Designing a minibinder against PtsN

We start with a helical minibinder of 91 residues, which rests three of its helices against PtsN, the PTS IIA-like nitrogen-regulatory protein from Sediminispirochaeta. All structures and binding outcomes here are computational estimates, and none has been measured.

The target sequence is: MVTLCRLIGKNGICQLSKTNKSQAILELISHARQFANKPWADDFYCEVMRKELLQSTGLGKGIAVAHGTCQGIDQVYVALGISQEGIEYDAIDSQPVHLLFLVANPPETQLEYLSALSTLVRLLRNDSFREKIMHCVTAEQVYLLFKQRGCTIPIRT

The starting binder is: RRKLSKEFLEAIGEILREVLRERLEGVDSPEEIEEVVKRAKGQILEEALAVLILDFPEFAPRGFEDWTDEEYEEVERELEKVVEEAKKARQ

Predicted complex (target, then binder):
Amino acid sequence: MVTLCRLIGKNGICQLSKTNKSQAILELISHARQFANKPWADDFYCEVMRKELLQSTGLGKGIAVAHGTCQGIDQVYVALGISQEGIEYDAIDSQPVHLLFLVANPPETQLEYLSALSTLVRLLRNDSFREKIMHCVTAEQVYLLFKQRGCTIPIRT
Amino acid sequence: RRKLSKEFLEAIGEILREVLRERLEGVDSPEEIEEVVKRAKGQILEEALAVLILDFPEFAPRGFEDWTDEEYEEVERELEKVVEEAKKARQ
């Protein structure tokens, strides 16, 4: 069992300055410590962008959850990018994205990947929680919100 | 008599098979399959909804909104079909 905030970590929450979709995704990959300097980071970016060309992961209400499966990854990783200005993401409600999540996982579907996605979607469906995140000004504030929720994700043993 | 598109039902069936795959590893009897599914039904449906929203957003055009009661009923019927397939494979 691991908490969602532990998967993200303090160094996985970044302020984003790019407003272009692909540039913002790359900015987040390059600055989130769990993604930066990984041998799979370039492959992850390519996989995410391949999926985005088929279908935007901008789910509406200022949220996007870009995701991809990578060879060589050893666990699920999650990062969050916060955009005060907003990212032109082609979201399903045609609004800018302000919270960009990345989810990277090993090949093949696994319970922890599915649990991470479902936990994330469940939290982000909560209007109060989304509003609290969007009013945060620092990564530490956002990290504490996730820590206070204490959502656990089963890790295979 | 509510119906979802054939494309939606095919997508949700594949999602449900994927969600169930690891849960049913090492589960060798129809009775055990029923018990595993009964115990985890809520989690299975939440995971399937998340996969639908993230990987098949054309079938979730409102993004984060939950399934309607009619959609839940159809998805539960699809789950029953997938469970019966798994039970037959082990007979």
């Amino acid at each position: 069992m691991v908490t969602l905030c532990r998967l993200i970590g303090k160094n996985g929450i970044c302020q984003l300055s790019k407003t272009n979709k692909s540039q913002a995704i790359l900015e987040l990959i390059s600055h989130a410590r769990q993604f930066a300097n990984k041998p799979w980071a370039d492959d992850f970016y390519c996989e995410v962008m391949r999926k985005e060309l088929l279908q935007s992961t901008g789910l509406g209400k200022g949220i996007a959850v870009a995701h991809g499966t990578c060879q060589g990854i050893d666990q699920v990783y999650v990062a969050l990018g916060i955009s005060q200005e907003g990212i032109e993401y082609d979201a399903i409600d045609s609004q800018p994205v302000h919270l960009l999540f990345l989810v990277a996982n090993p090949p093949e579907t696994q319970l922890e990947y599915l649990s991470a996605l479902s936990t994330l979607v469940r939290l982000l469906r909560n209007d109060s929680f989304r509003e609290k995140i969007m009013h945060c000004v620092t990564a530490e504030q956002v990290y504490l919100l996730f820590k206070q929720r204490g959502c656990t994700i089963p890790i295979r043993t | 008599r509510r119906k979802l598109s054939k494309e939606f039902l095919e997508a949700i069936g594949e999602i449900l098979r994927e969600v169930l795959r690891e849960r049913l590893e090492g589960v060798d009897s129809p009775e055990e399959i029923e018990e595993v599914v009964k115990r985890a039904k809520g989690q299975i449906l939440e995971e399937a909804l998340a996969v639908l929203i993230l990987d098949f957003p054309e079938f979730a055009p409102r993004g984060f909104e939950d399934w309607t009661d009619e959609e839940y009923e159809e998805v539960e019927r699809e789950l029953e079909k997938v469970v019966e397939e798994a039970k037959k494979a082990r007979q």

From the binder's second helix, Ala50, Ile53 and Leu54 cover a hydrophobic patch formed by target Leu59, Val65, Leu117 and Val121. Binder Phe64, on the third helix, lies between target Leu59 and Arg125, while the first helix meets target Leu111 and Leu114.

Trial 1 pairs A50R with L54D and is expected to reduce affinity. Both original residues touch target Leu117 and Val121. The variant cannot be placed reliably, but burying charges against these nonpolar side chains is probably costly.

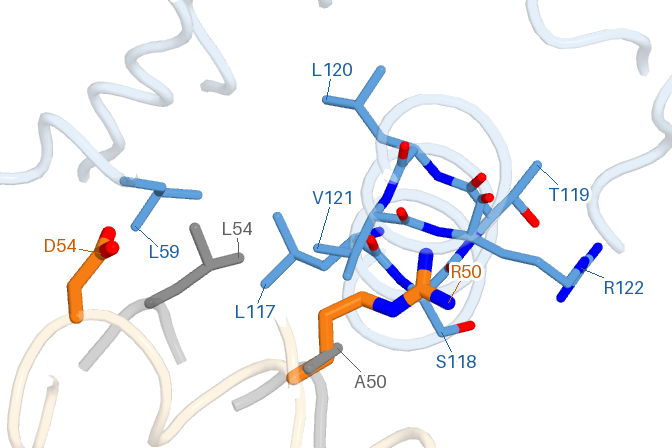
A50R and L54D overlaid on the earlier pose near target Leu117 and Val121, with old side chains gray, new ones orange and target residues blue. These views use one predicted model apiece and draw its polar contacts as dashes; the text follows the consensus of the predictions, so the two can differ.

In trial 2, R62D and F64M lower the predicted affinity. Binder Arg62 only grazes target Ile92, whereas Phe64 nestles among target Leu59, Ile63, Val121 and Leu124. The new contacts are uncertain, though flexible methionine may replace a flat ring poorly.

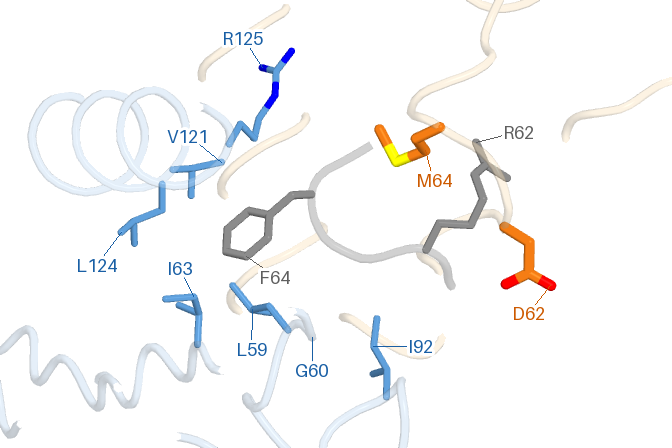
R62D and F64M on the earlier pose, near target Leu59, Ile92 and Leu124.

Trial 3, I53F with F64H, is also expected to weaken binding. Both original side chains lean on target Leu59. No dependable pose emerges, so we can only infer that phenylalanine crowds position 53 or that histidine is too polar for 64.

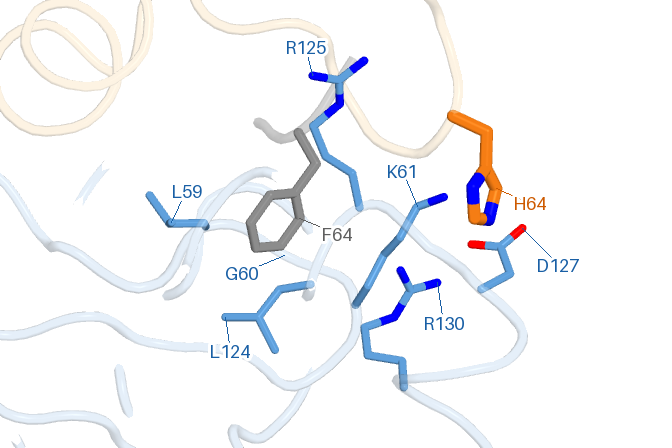
F64H on the earlier pose, near target Leu59, Leu124 and Arg125.

With P61F and R62Y in trial 4, predicted affinity falls. The original third-helix residues merely brush target Ile92, and the variant's placement is unclear, so the contacts offer no explanation.

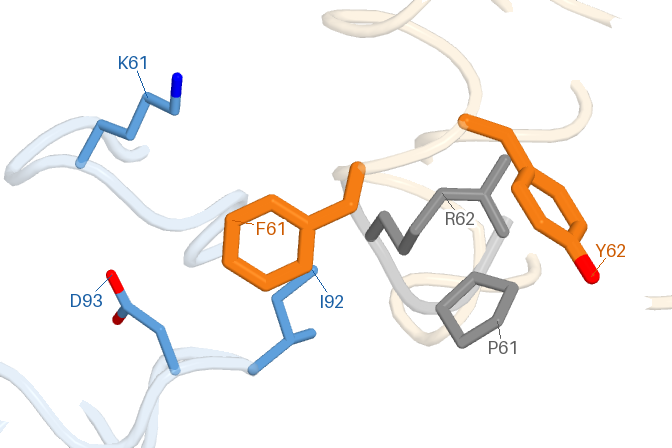
P61F and R62Y on the earlier pose, near target Lys61, Ile92 and Asp93.

Trial 5 combines E22R and I53V, for an expected loss of affinity. Binder Glu22 hydrogen-bonds to the backbone of target Leu111 and pairs with target Arg156, while binder Ile53 touches target Leu59. The new pose is unresolved, but arginine might repel Arg156, and valine might fall short of Leu59.

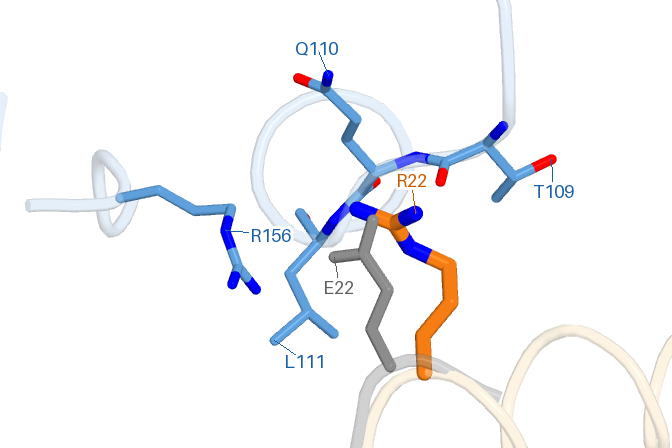
E22R on the earlier pose, near target Leu111 and Arg156.

R23S and E46V, in trial 6, are predicted to reduce affinity. Binder Arg23 hardly reaches target Leu111, but binder Glu46 forms a salt bridge with target Arg122. Valine cannot keep that bridge, a possible cause, although there is no trustworthy pose to check.

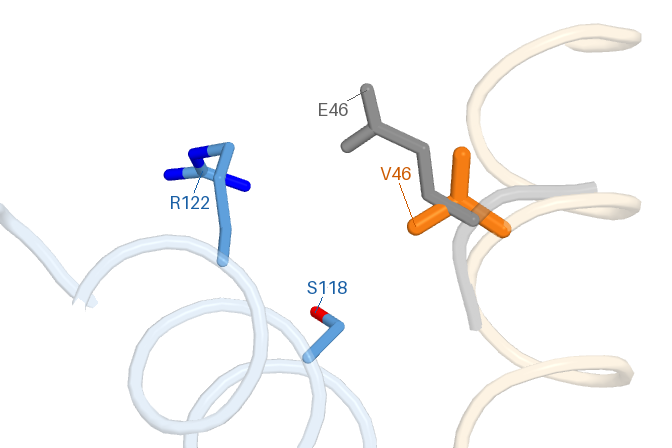
E46V on the earlier pose, near target Ser118 and Arg122.

Trial 7 brings E22G and E71D, and expected affinity stays about the same. Glycine removes the side chain that meets target Leu111 and Arg156, while binder Glu71, on the fourth helix, has no steady partner. The pose is uncertain, but Glu22 may be dispensable. We keep the starting design.

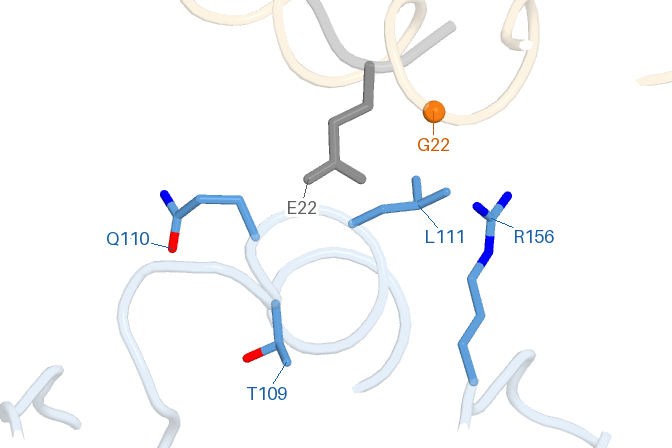
E22G beside target Thr109, Leu111 and Arg156.

Trial 8 introduces E25K and F64W, which are expected to enhance affinity greatly. Binder position 25, in a loop, makes no lasting contact before or after. Binder Trp64 retains target Leu59, Ile63 and Val121, trades Leu124 and Arg125 for Gly60 and Val65, and hydrogen-bonds to the Gly60 backbone. Its larger ring, with an NH donor, plausibly suits a hydrophobic site edged by backbone, though the substitutions are not tested separately. Elsewhere, binder Asp66 and Tyr72 gain contact with target Arg156, and binder Glu46 loses its salt bridge. This becomes the best design so far.

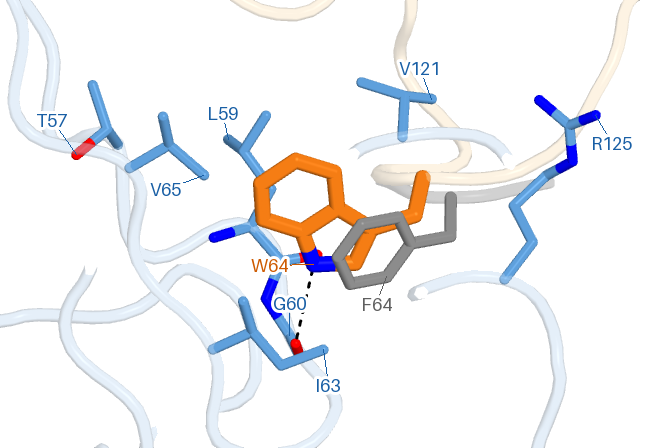
F64W among target Leu59, Gly60, Ile63, Val65 and Val121.

Adding E22A and E58Q in trial 9 raises predicted affinity. Binder Glu22 by now lies against target Thr109, Gln110 and Leu111, and alanine keeps only Leu111. Binder residue 58 skims target Gln55 either way. Removing a charge beside a leucine may help. Both substitutions carry forward.

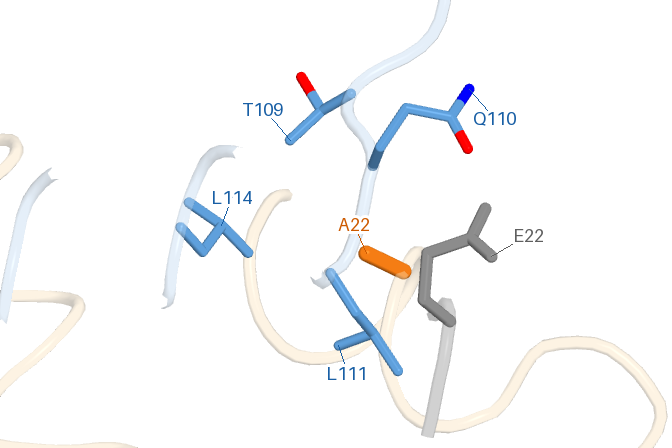
E22A beside target Thr109, Gln110 and Leu111.

Trial 10, E46D with D66P, is expected to reduce affinity. In the best design so far, binder Glu46 bridges to target Arg122 and Arg125 and touches Ile155, but the shorter aspartate keeps only Arg122. Proline in the binder's loop gives up a salt bridge to target Arg156, and hydrogen bonds to target Thr109 and Gly60 disappear elsewhere. Lost charge pairing is a likely contributor.

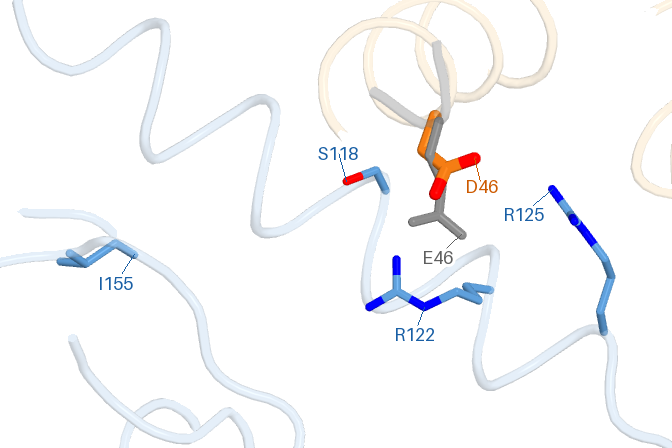
E46D near target Arg122, Arg125 and Ile155.

In trial 11, L54V and F56H give an expected gain in affinity. Binder Val54 holds on to target Val65 and Leu117, leaves Val121, and rests against His67 instead of hydrogen-bonding to it. Binder position 56 has no steady contact either way. Binder Pro57 and Ala60 now reach target Leu59, and binder Gln58 hydrogen-bonds to target Gln55, although some contacts elsewhere lapse. Perhaps the smaller valine lets the third helix settle closer. We keep both substitutions.

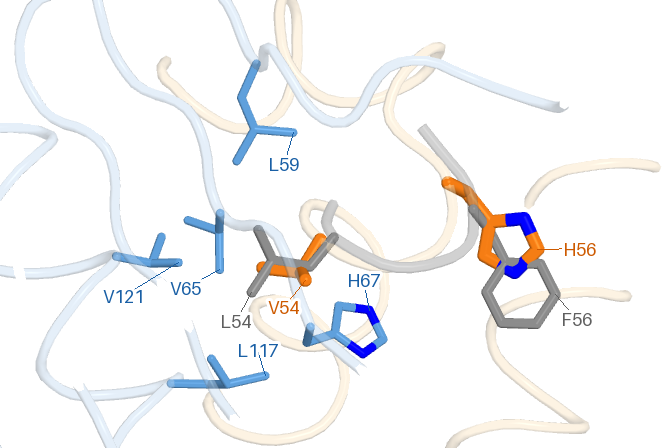
L54V and F56H with target Val65, His67 and Leu117.

Trial 12 makes R23Y, S29T and I53M, together expected to enhance affinity. Binder Tyr23 settles against target Leu111, and binder Met53 against target Val121, where their predecessors make only glancing contact. Binder loop position 29 still has no regular partner. Fuller nonpolar packing may explain the gain, and all three are retained.

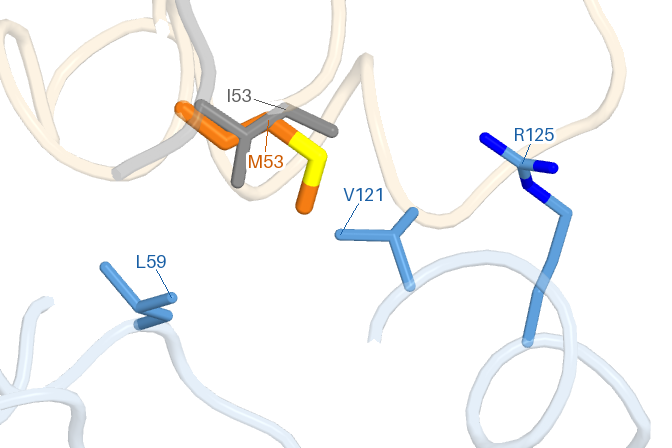
I53M near target Leu59, Val121 and Arg125.

With V54S, E65Q and W67Q in trial 13, predicted affinity drops sharply. Binder Val54 sits against target Val65, His67 and Leu117, while the two loop residues just brush target Arg125. The variant has no reliable placement, but small, polar serine probably covers the hydrophobic patch poorly.

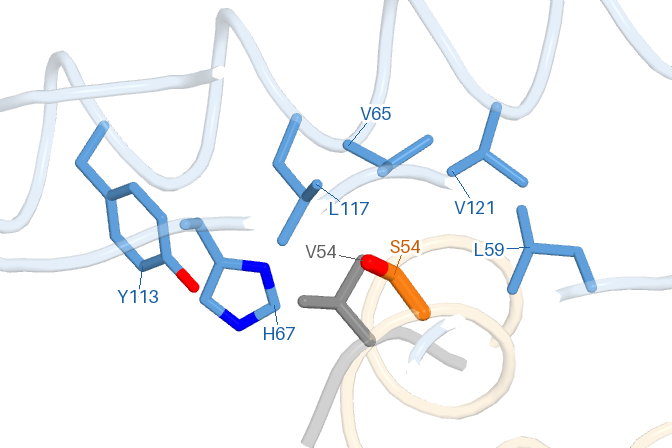
V54S near target Val65, His67 and Leu117.

Trial 14, V54F with D55I, is expected to reduce affinity greatly. Isoleucine cannot reproduce the hydrogen bond from binder Asp55 to target His67, and phenylalanine may overfill valine's space beside target Val65. Both explanations are inferences, since the new arrangement is uncertain.

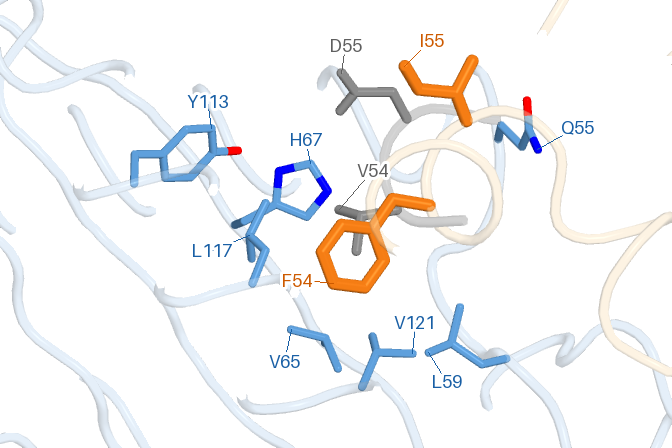
V54F and D55I near target Val65, His67 and Leu117.

E47Y and W64F, in trial 15, bring a large predicted loss. Binder Tyr47 keeps glutamate's contacts with target Leu114 and Ser118 and adds Ser115. Binder Phe64, however, loses target Lys61, Ile63 and Val121, along with the hydrogen bond that tryptophan by now makes to the Leu59 backbone. Neighboring binder Ala60 and Pro61 lose contacts too. This fits a preference for tryptophan, though Tyr47 may share responsibility.

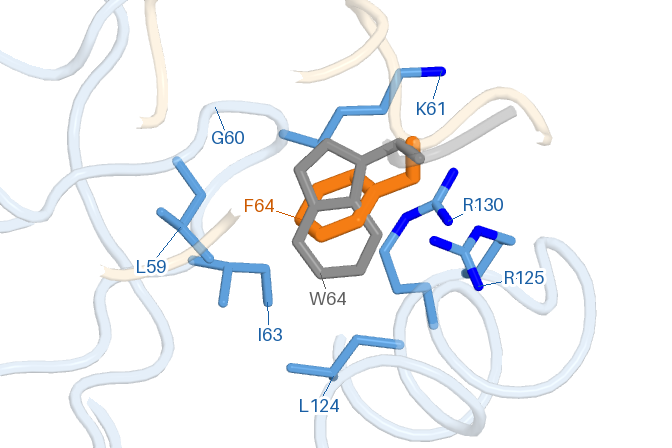
W64F among target Leu59, Lys61, Ile63 and Leu124.

Trial 16 combines Y23L, M53E and P57L, and expected affinity falls steeply. The outgoing tyrosine covers target Leu111, the methionine Val121, and the proline Gln55 and Leu59. Without a credible pose, we can only suspect the charge beside Val121, or the loss of proline's rigidity early in the third helix.

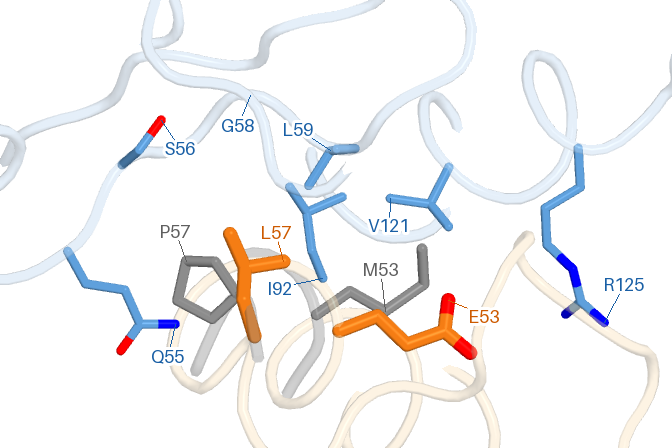
M53E and P57L near target Gln55, Leu59 and Val121.

In trial 17, V19I and A22D are expected to weaken binding substantially. Binder residue 19 touches target Leu114 in both forms. Binder Asp22 keeps target Leu111 but loses Thr109, as binder Glu18 also loses its packing there, and binder Lys25 loses its salt bridge to target Glu108. An acid may be unwelcome near Glu108, consistent with the earlier gain when alanine replaces glutamate, although the glycine variant shows no benefit.

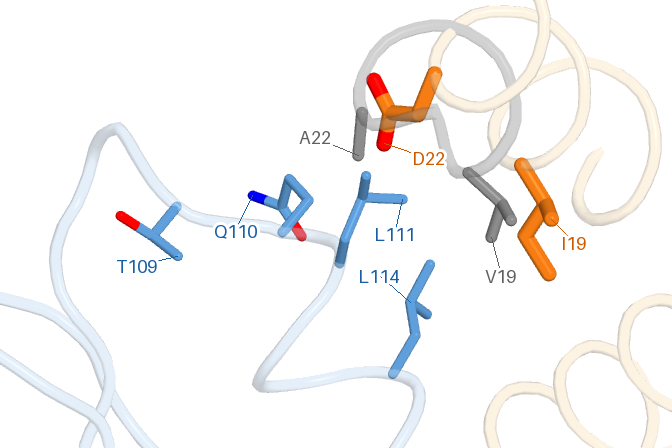
V19I and A22D beside target Thr109, Leu111 and Leu114.

The best design overall comes from trial 12 and carries E22A, R23Y, E25K, S29T, I53M, L54V, F56H, E58Q and F64W. Its interface is confidently modelled, and it is expected to bind far more strongly than the start.

Its sequence is: RRKLSKEFLEAIGEILREVLRAYLKGVDTPEEIEEVVKRAKGQILEEALAVLMVDHPQFAPRGWEDWTDEEYEEVERELEKVVEEAKKARQ

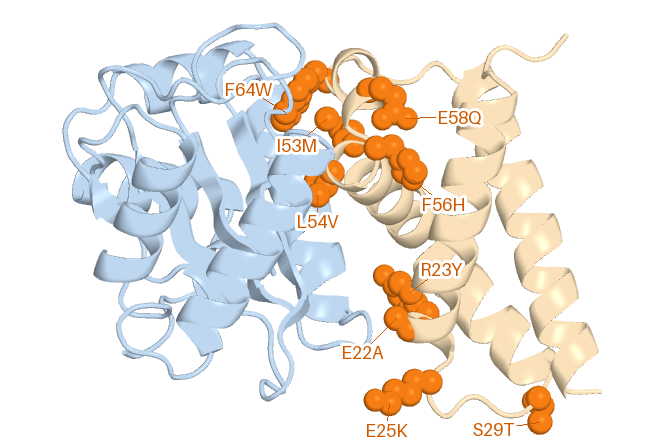
The final complex, with the target pale blue, the binder pale orange and the changed side chains as orange spheres.

So what does PtsN want from a binder? The substitutions come in groups, so individual preferences remain inferences. The predictions favor tryptophan at binder position 64, filling the site around target Leu59, Ile63 and Val121 while hydrogen-bonding to the loop backbone. On the binder's second helix, they favor small Ala50, flexible Met53 and compact Val54 over the hydrophobic patch, with Asp55 bonding to target His67 and glutamate kept at 46.

Around that core, they favor binder Pro57 and Gln58 beside target Gln55, binder Val19, Ala22 and Tyr23 over target Leu111 and Leu114, and binder Lys25 opposite target Glu108. They argue against charges at binder positions 50, 53 and 54, serine or a bulky ring at 54, a charged side chain at 22, and trading the tryptophan at 64 for something smaller.